Target, a DNA-binding NtrC family response regulator from Sphingobacteriaceae (possibly a single domain of it): MNAAFDKKIFIVDDDPFLTAMLEQILMEIGFTNLDLFADGKSCIQNIHQKPEIIFLDYQMEEMNGLDVLKKIKENSPETAVIFTTALEDLSIAMQSITHGSCDFLLKKNISRKEVESILSEILN

Starting minibinder: MPPVSPEQRRKMRKALKKYSIEWLRRAAEVLIEAISETDDPDLKEELTVYLELVLEQIPEEER

Predicted structure:
Amino acid sequence: MNAAFDKKIFIVDDDPFLTAMLEQILMEIGFTNLDLFADGKSCIQNIHQKPEIIFLDYQMEEMNGLDVLKKIKENSPETAVIFTTALEDLSIAMQSITHGSCDFLLKKNISRKEVESILSEILN
Amino acid sequence: MPPVSPEQRRKMRKALKKYSIEWLRRAAEVLIEAISETDDPDLKEELTVYLELVLEQIPEEER
Repeated sequence: MNAAFDKKIFIVDDDPFLTAMLEQILMEIGFTNLDLFADGKSCIQNIHQKPEIIFLDYQMEEMNGLDVLKKIKENSPETAVIFTTALEDLSIAMQSITHGSCDFLLKKNISRKEVESILSEILN
Repeated sequence: MPPVSPEQRRKMRKALKKYSIEWLRRAAEVLIEAISETDDPDLKEELTVYLELVLEQIPEEER
């Protein structure tokens, strides 16, 4: 896990409370290379940076997270995408696995333990 | 909300094969919680299908 802490992580969510919470958790785990985006357009404009991991919200204005996922996979297919989702969108988050996302995280369940569990599956 | 079609189920089964048993257990726990908390019967039905597909991948002694 220590060698992975410089890996670039994007957090994409228009809710600043959620992005701050995820950022704090990732920093406490030890990650230092974090970029926050409030919308899908800004995330896609920066996808050339080839982030290792993206935490991606489904419900955003202008572009939903599934549309963003498709564009991410077109431009950076090796990026691990984790949908962060509300309960009402969980079925879409499950479907996203067939479209190339690697995991999902229920927003009500965000915790250090849950984030560490997800990251250990992705990064070994 | 459309039902989970046989084609969608087949794609989900294939996608789920790559995950560890630990991941599948966590996914099942999340799905169970979501099913218990939603009042939307269509969403509940859809999530129940996904739960069945996830549990299918876990050997019975590991559940």

All structures here are computed, so every effect on binding is a prediction and not a measurement.

## Variant 1

What does R26P/E33M do to the starting binder, our first template?

Prediction: The modelled interaction gets weaker. In the binder's second helix, Arg26 forms salt bridges with target Asp103 and Glu114 and a hydrogen bond with Ser117, while Glu33 pairs with target Lys108. Pro26 only grazes target Leu87, Met33 finds no steady partner, and the binder docks differently. Lost charge pairs and proline's tendency to disrupt helices could both contribute.

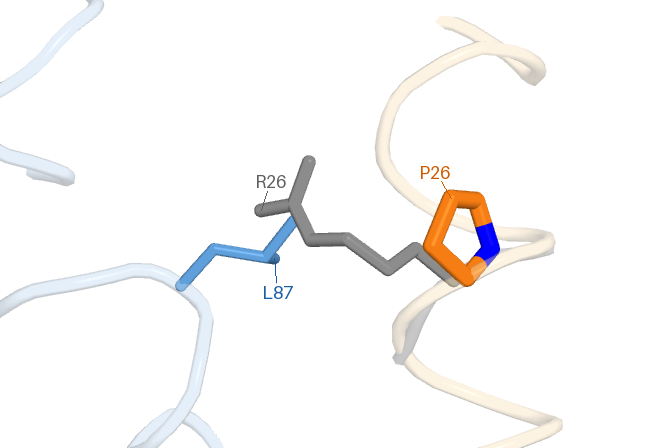
R26P near target Leu87, with the old binder overlaid on the new pose; close-ups show old side chains gray, new ones orange and target residues blue. The close-ups each come from a single predicted structure, whose polar contacts are dashed; a bond that most other predictions lack is treated as absent in the text.

## Variant 2

How does A15I/Y19E compare with the template?

Prediction: Computed binding goes down. Ile15, in the first helix, touches target Ile97 and Thr98 just as alanine does. In the following loop, Tyr19 lies against target Ile97 and Cys102 and hydrogen-bonds to the Cys102 backbone, whereas Glu19 bonds only to Ser101. Binder Met12 also loses its packing. An added acid may suit this region, near target Asp103, poorly.

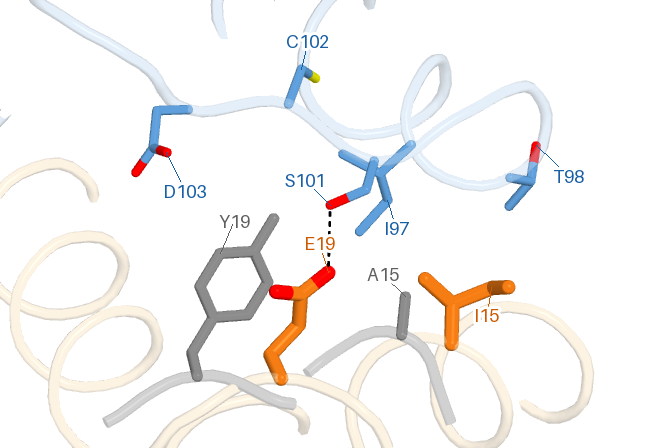
A15I and Y19E with target Ile97, Thr98, Ser101, Cys102 and Asp103.

## Variant 3

What follows from Q8L/M12F in the first helix?

Prediction: Predicted binding is greatly improved. Gln8 has no steady target contact, but Leu8 rests against target Gln95. Phe12 keeps methionine's contacts with target Met94 and Thr98 and adds Ile97. The pair probably buries this largely nonpolar face of the target helix more fully, though neither swap is tested alone. This variant becomes the template.

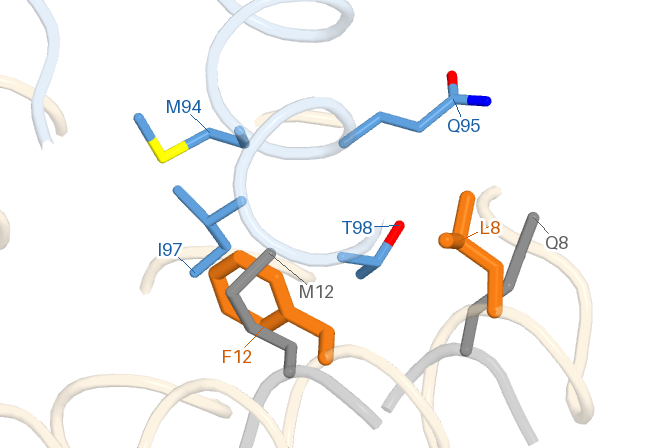
Q8L and M12F with target Met94, Gln95, Ile97 and Thr98.

## Variant 4

How do the loop swaps Y19K/R63Q fare?

Prediction: This variant is superior by the score. Lys19 gives up tyrosine's packing but keeps the hydrogen bond to the target's Cys102 backbone. Binder Trp23 now bonds to that backbone too, and Leu8 reaches target Thr98. A positive charge may suit the nearby acidic surface. Residue 63, at the binder's end, has no steady contact in either form, and its share is unknown. Both swaps join the template.

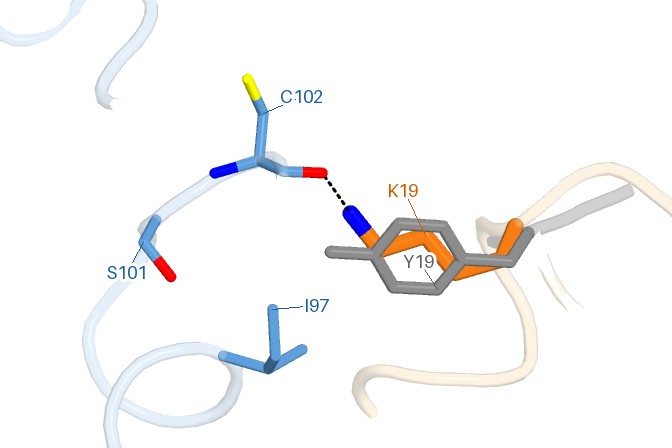
Y19K with target Ile97, Ser101 and Cys102.

## Variant 5

What is the effect of A27Y/Y50N?

Prediction: The modelled interaction gets much weaker. In the second helix, Ala27 sits against target Phe104; Tyr27 adds hydrogen bonds to Asp103 and the Phe104 backbone, but binder Val30 loses its Phe104 contact. In the third helix, Asn50 replaces tyrosine's packing on target Ser91 and Met94 with hydrogen bonds to Ser91 and Gln95. The new polar contacts apparently do not repay the lost nonpolar fit.

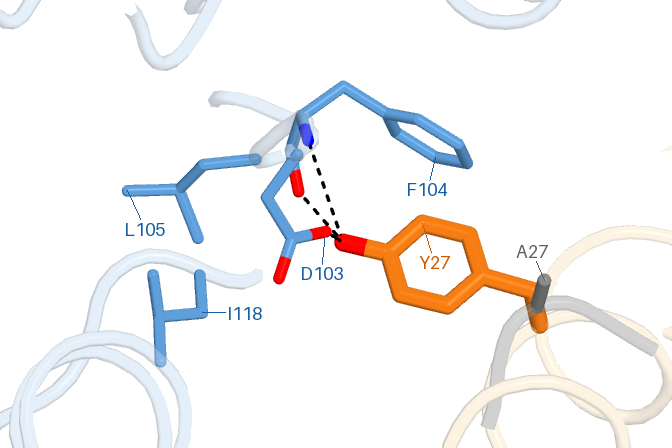
A27Y with target Asp103, Phe104, Leu105 and Ile118.

## Variant 6

Does R25K/A34G, in the second helix, change anything?

Prediction: Predicted binding is essentially unchanged, and the template stays. Neither arginine nor lysine at 25 holds a target contact, and both alanine and glycine at 34 merely brush target Leu87 and Leu90. Little seems to depend on these side chains.

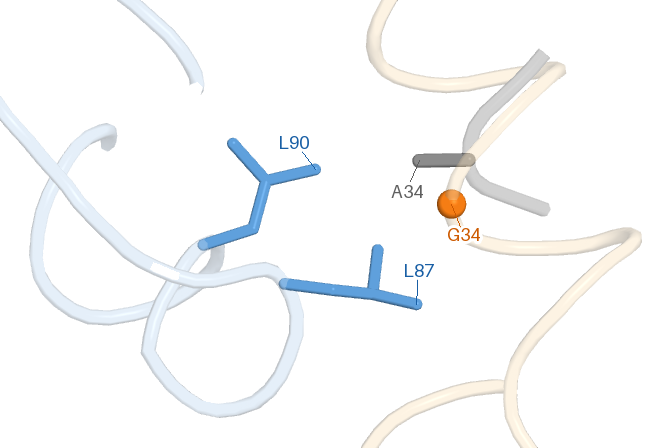
A34G with target Leu87 and Leu90.

## Variant 7

What happens with I21L/E61R?

Prediction: The pair is predicted to impair binding. Neither position 21, in the second helix, nor 61, in the tail, steadily touches the target before or after. Binder Leu8 loses target Thr98, but the contacts offer no clear explanation.

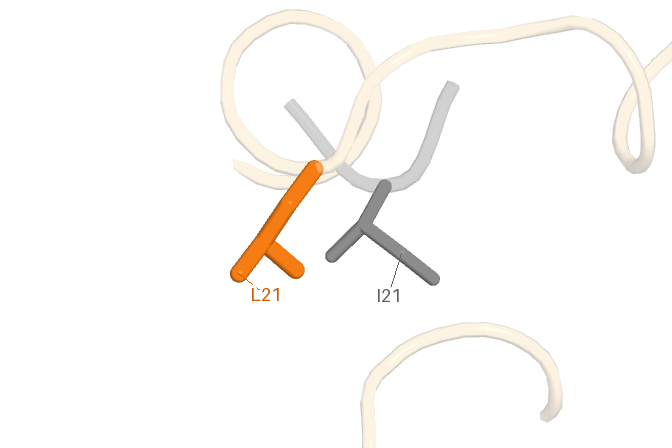
I21L, with no target residue close enough to draw.

## Variant 8

Where does S20R/Y50I leave the design?

Prediction: Computed binding goes down sharply. Loop residue Ser20 hydrogen-bonds to target Glu121, which Arg20 hardly reaches despite its complementary charge. Ile50 still meets target Ser91 and Met94 and adds Gln95, while binder Trp23 loses its contacts with target Ile97 and the Cys102 backbone. The lost serine bond or a branched chain's poor imitation of a flat ring could be responsible.

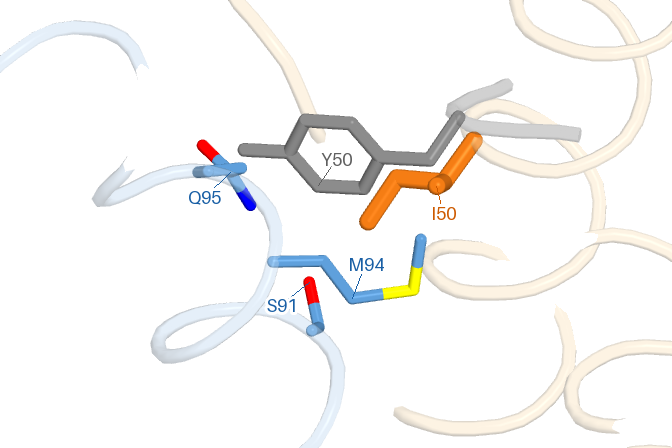
Y50I with target Ser91, Met94 and Gln95.

## Variant 9

How does the binder respond to A34G/K44R?

Prediction: Computed binding holds about level, so neither swap is kept. Gly34 again only skims target Leu87 and Leu90. Position 44, in the third helix, keeps its charge and still has no steady target partner.

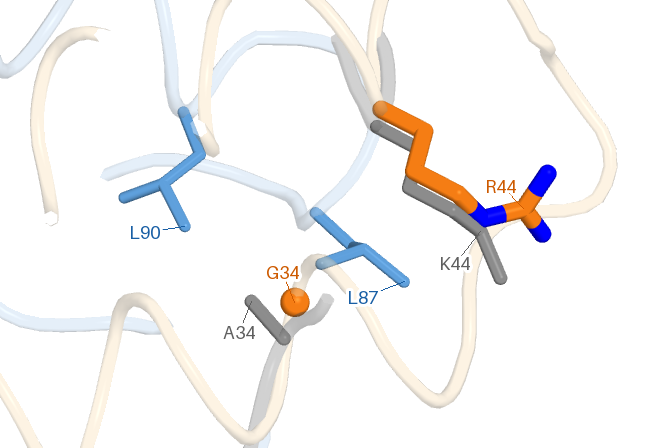
A34G and K44R, with target Leu87 and Leu90.

## Variant 10

What comes of E22A/R26E in the second helix?

Prediction: Predicted binding is greatly reduced, and the complex cannot be modelled with confidence. Ala22 removes a negative charge near target Glu121, which might be expected to help. Glu26, however, puts an acid where arginine pairs with target Asp103 and Glu114. Repulsion is plausible, although the new contacts are unknown.

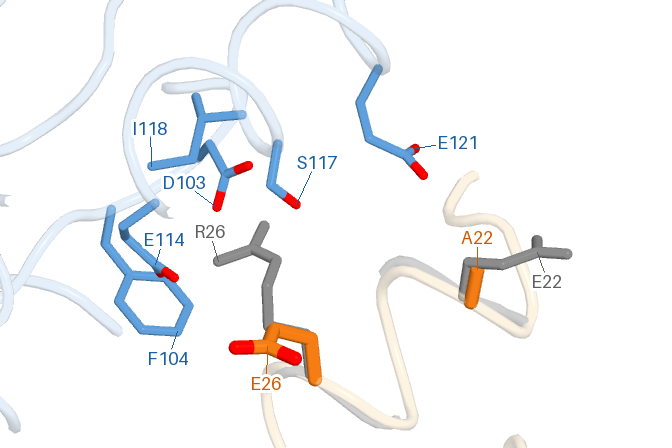
E22A and R26E overlaid on the template's pose, with target Asp103, Phe104, Glu114, Ser117, Ile118 and Glu121.

## Variant 11

And W23Y/L31M, in the same helix?

Prediction: The modelled interaction stays about as strong, and the template stands. Trp23 packs against target Ile97, Asp103 and Phe104 and hydrogen-bonds to Asp103 and the Cys102 backbone. Tyr23 retains only the Asp103 and Phe104 packing, but binder Leu16 and Lys19 take up Ile97, perhaps compensating. Met31 keeps leucine's contact with target Met94 and drops Leu90.

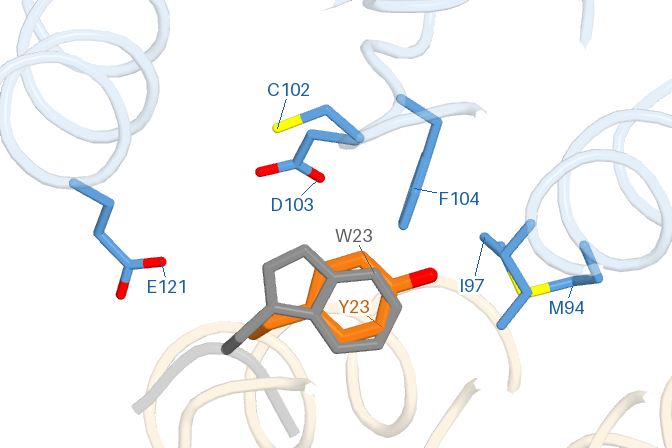
W23Y with target Met94, Ile97, Cys102, Asp103, Phe104 and Glu121.

## Variant 12

How does W23L/R26K measure up?

Prediction: It is inferior by the score. Leu23 touches only target Asp103, and binder Glu37 loses its salt bridge with target Lys108. Lys26 preserves both of arginine's salt bridges and also contacts target Phe104, making the missing ring at 23 the likelier cause.

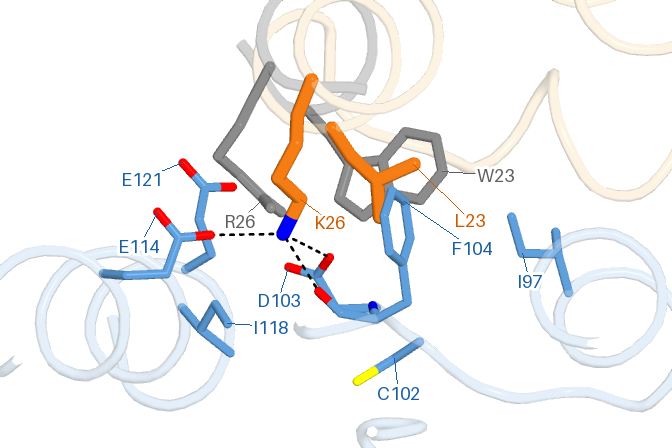
W23L and R26K with target Ile97, Cys102, Asp103, Phe104, Glu114, Ile118 and Glu121.

## Variant 13

What does L31M/Y50F bring?

Prediction: Predicted binding is effectively unchanged, and the template is retained. Met31 again contacts target Met94 without Leu90. Phe50 lies against target Ser91 and Met94 as tyrosine does, suggesting that the hydroxyl is dispensable.

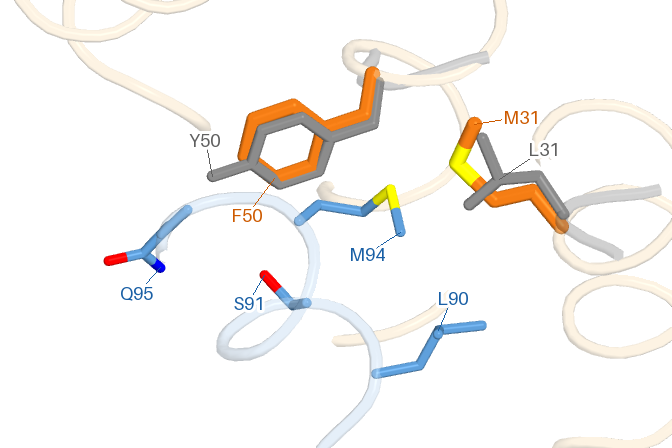
L31M and Y50F with target Leu90, Ser91, Met94 and Gln95.

## Variant 14

What is the outcome of E33Y/Y50A?

Prediction: These swaps are predicted to impair binding severely. Tyr33 trades the salt bridge with target Lys108 for packing against Leu106 and Asn109. Ala50 leaves target Met94 and scarcely reaches Ser91. Every variant without a ring at 50 suffers a large drop, which points to that ring, though each carries a second swap.

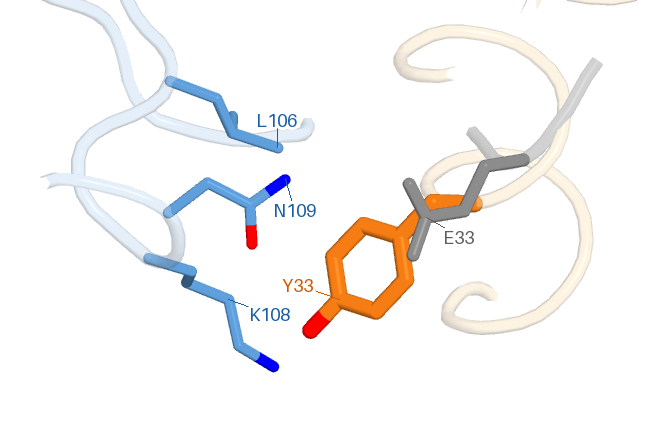
E33Y with target Leu106, Lys108 and Asn109.

## Variant 15

How does R26E/E46R turn out?

Prediction: Computed binding goes down. Glu26 forfeits the salt bridges to target Asp103 and Glu114 and only brushes Ser117; binder Ser20 also loses its bond to target Glu121. In the third helix, Arg46 packs against and hydrogen-bonds to target Ser91 as glutamate does. The charge reversal at 26 is therefore the stronger suspect.

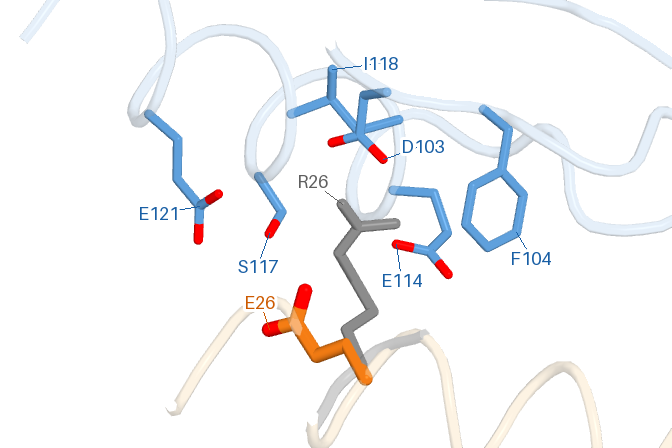
R26E with target Asp103, Phe104, Glu114, Ser117, Ile118 and Glu121.

## Variant 16

What does K19L/W23A do?

Prediction: The modelled interaction gets far weaker. Leu19 packs against target Ile97 and Cys102 but lacks lysine's hydrogen bond to the Cys102 backbone. Ala23 makes only glancing contacts, losing tryptophan's packing and both hydrogen bonds. Removing so large a side chain probably leaves a gap, and the swap at 19 may add to the cost.

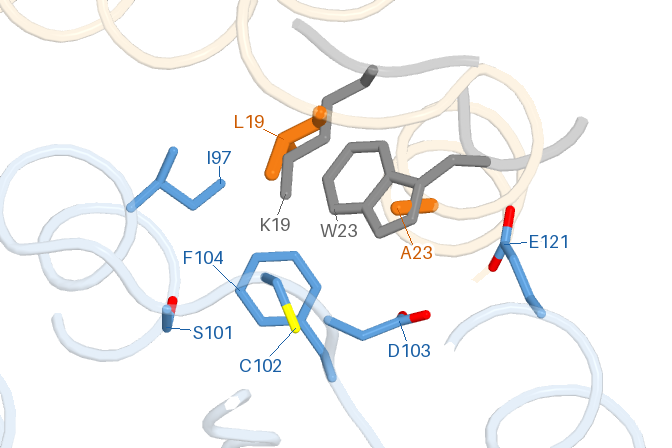
K19L and W23A with target Ile97, Ser101, Cys102, Asp103, Phe104 and Glu121.

## What this target wants

The best design is variant 4, carrying Q8L/M12F/Y19K/R63Q, with a confidently modelled interface and predicted binding far above that of the start.

Final sequence: MPPVSPELRRKFRKALKKKSIEWLRRAAEVLIEAISETDDPDLKEELTVYLELVLEQIPEEEQ

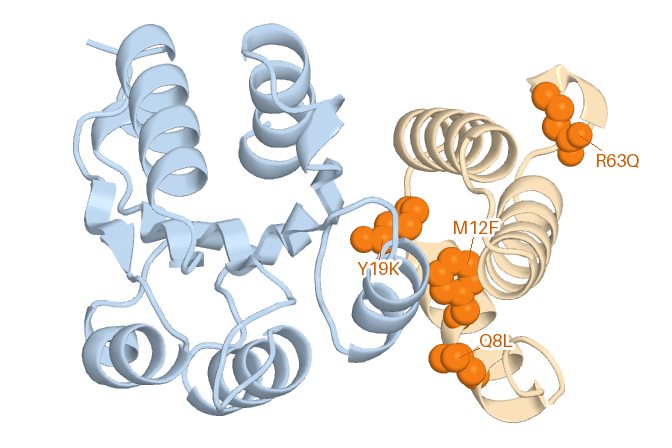
The final complex, with the target pale blue, the binder pale orange and side chains that differ from the start as orange spheres.

The predictions favor nonpolar cover for the target helix spanning Leu90 to Thr98: binder Leu8 and Phe12 together, leucine or methionine at 31, and tyrosine or phenylalanine at 50. Against target Asp103 and Phe104, they favor an aromatic at binder position 23, either tryptophan or tyrosine. Binder Ala27, Val30 and Leu47 complete the packing, though the last two are never varied.

Around this core, the favored design places binder Arg26 at target Asp103 and Glu114, Lys19 at the Cys102 backbone, Ser20 at Glu121, and Glu33 and Glu37 at Lys108. Binder positions 25, 34 and 44 tolerate the modest swaps tried.

The predictions argue against an acid or proline at 26, non-aromatic residues at 23 or 50, and exchanging nonpolar packing for extra hydrogen bonds. Because all swaps come in pairs, these preferences are inferences, firmest where several variants agree.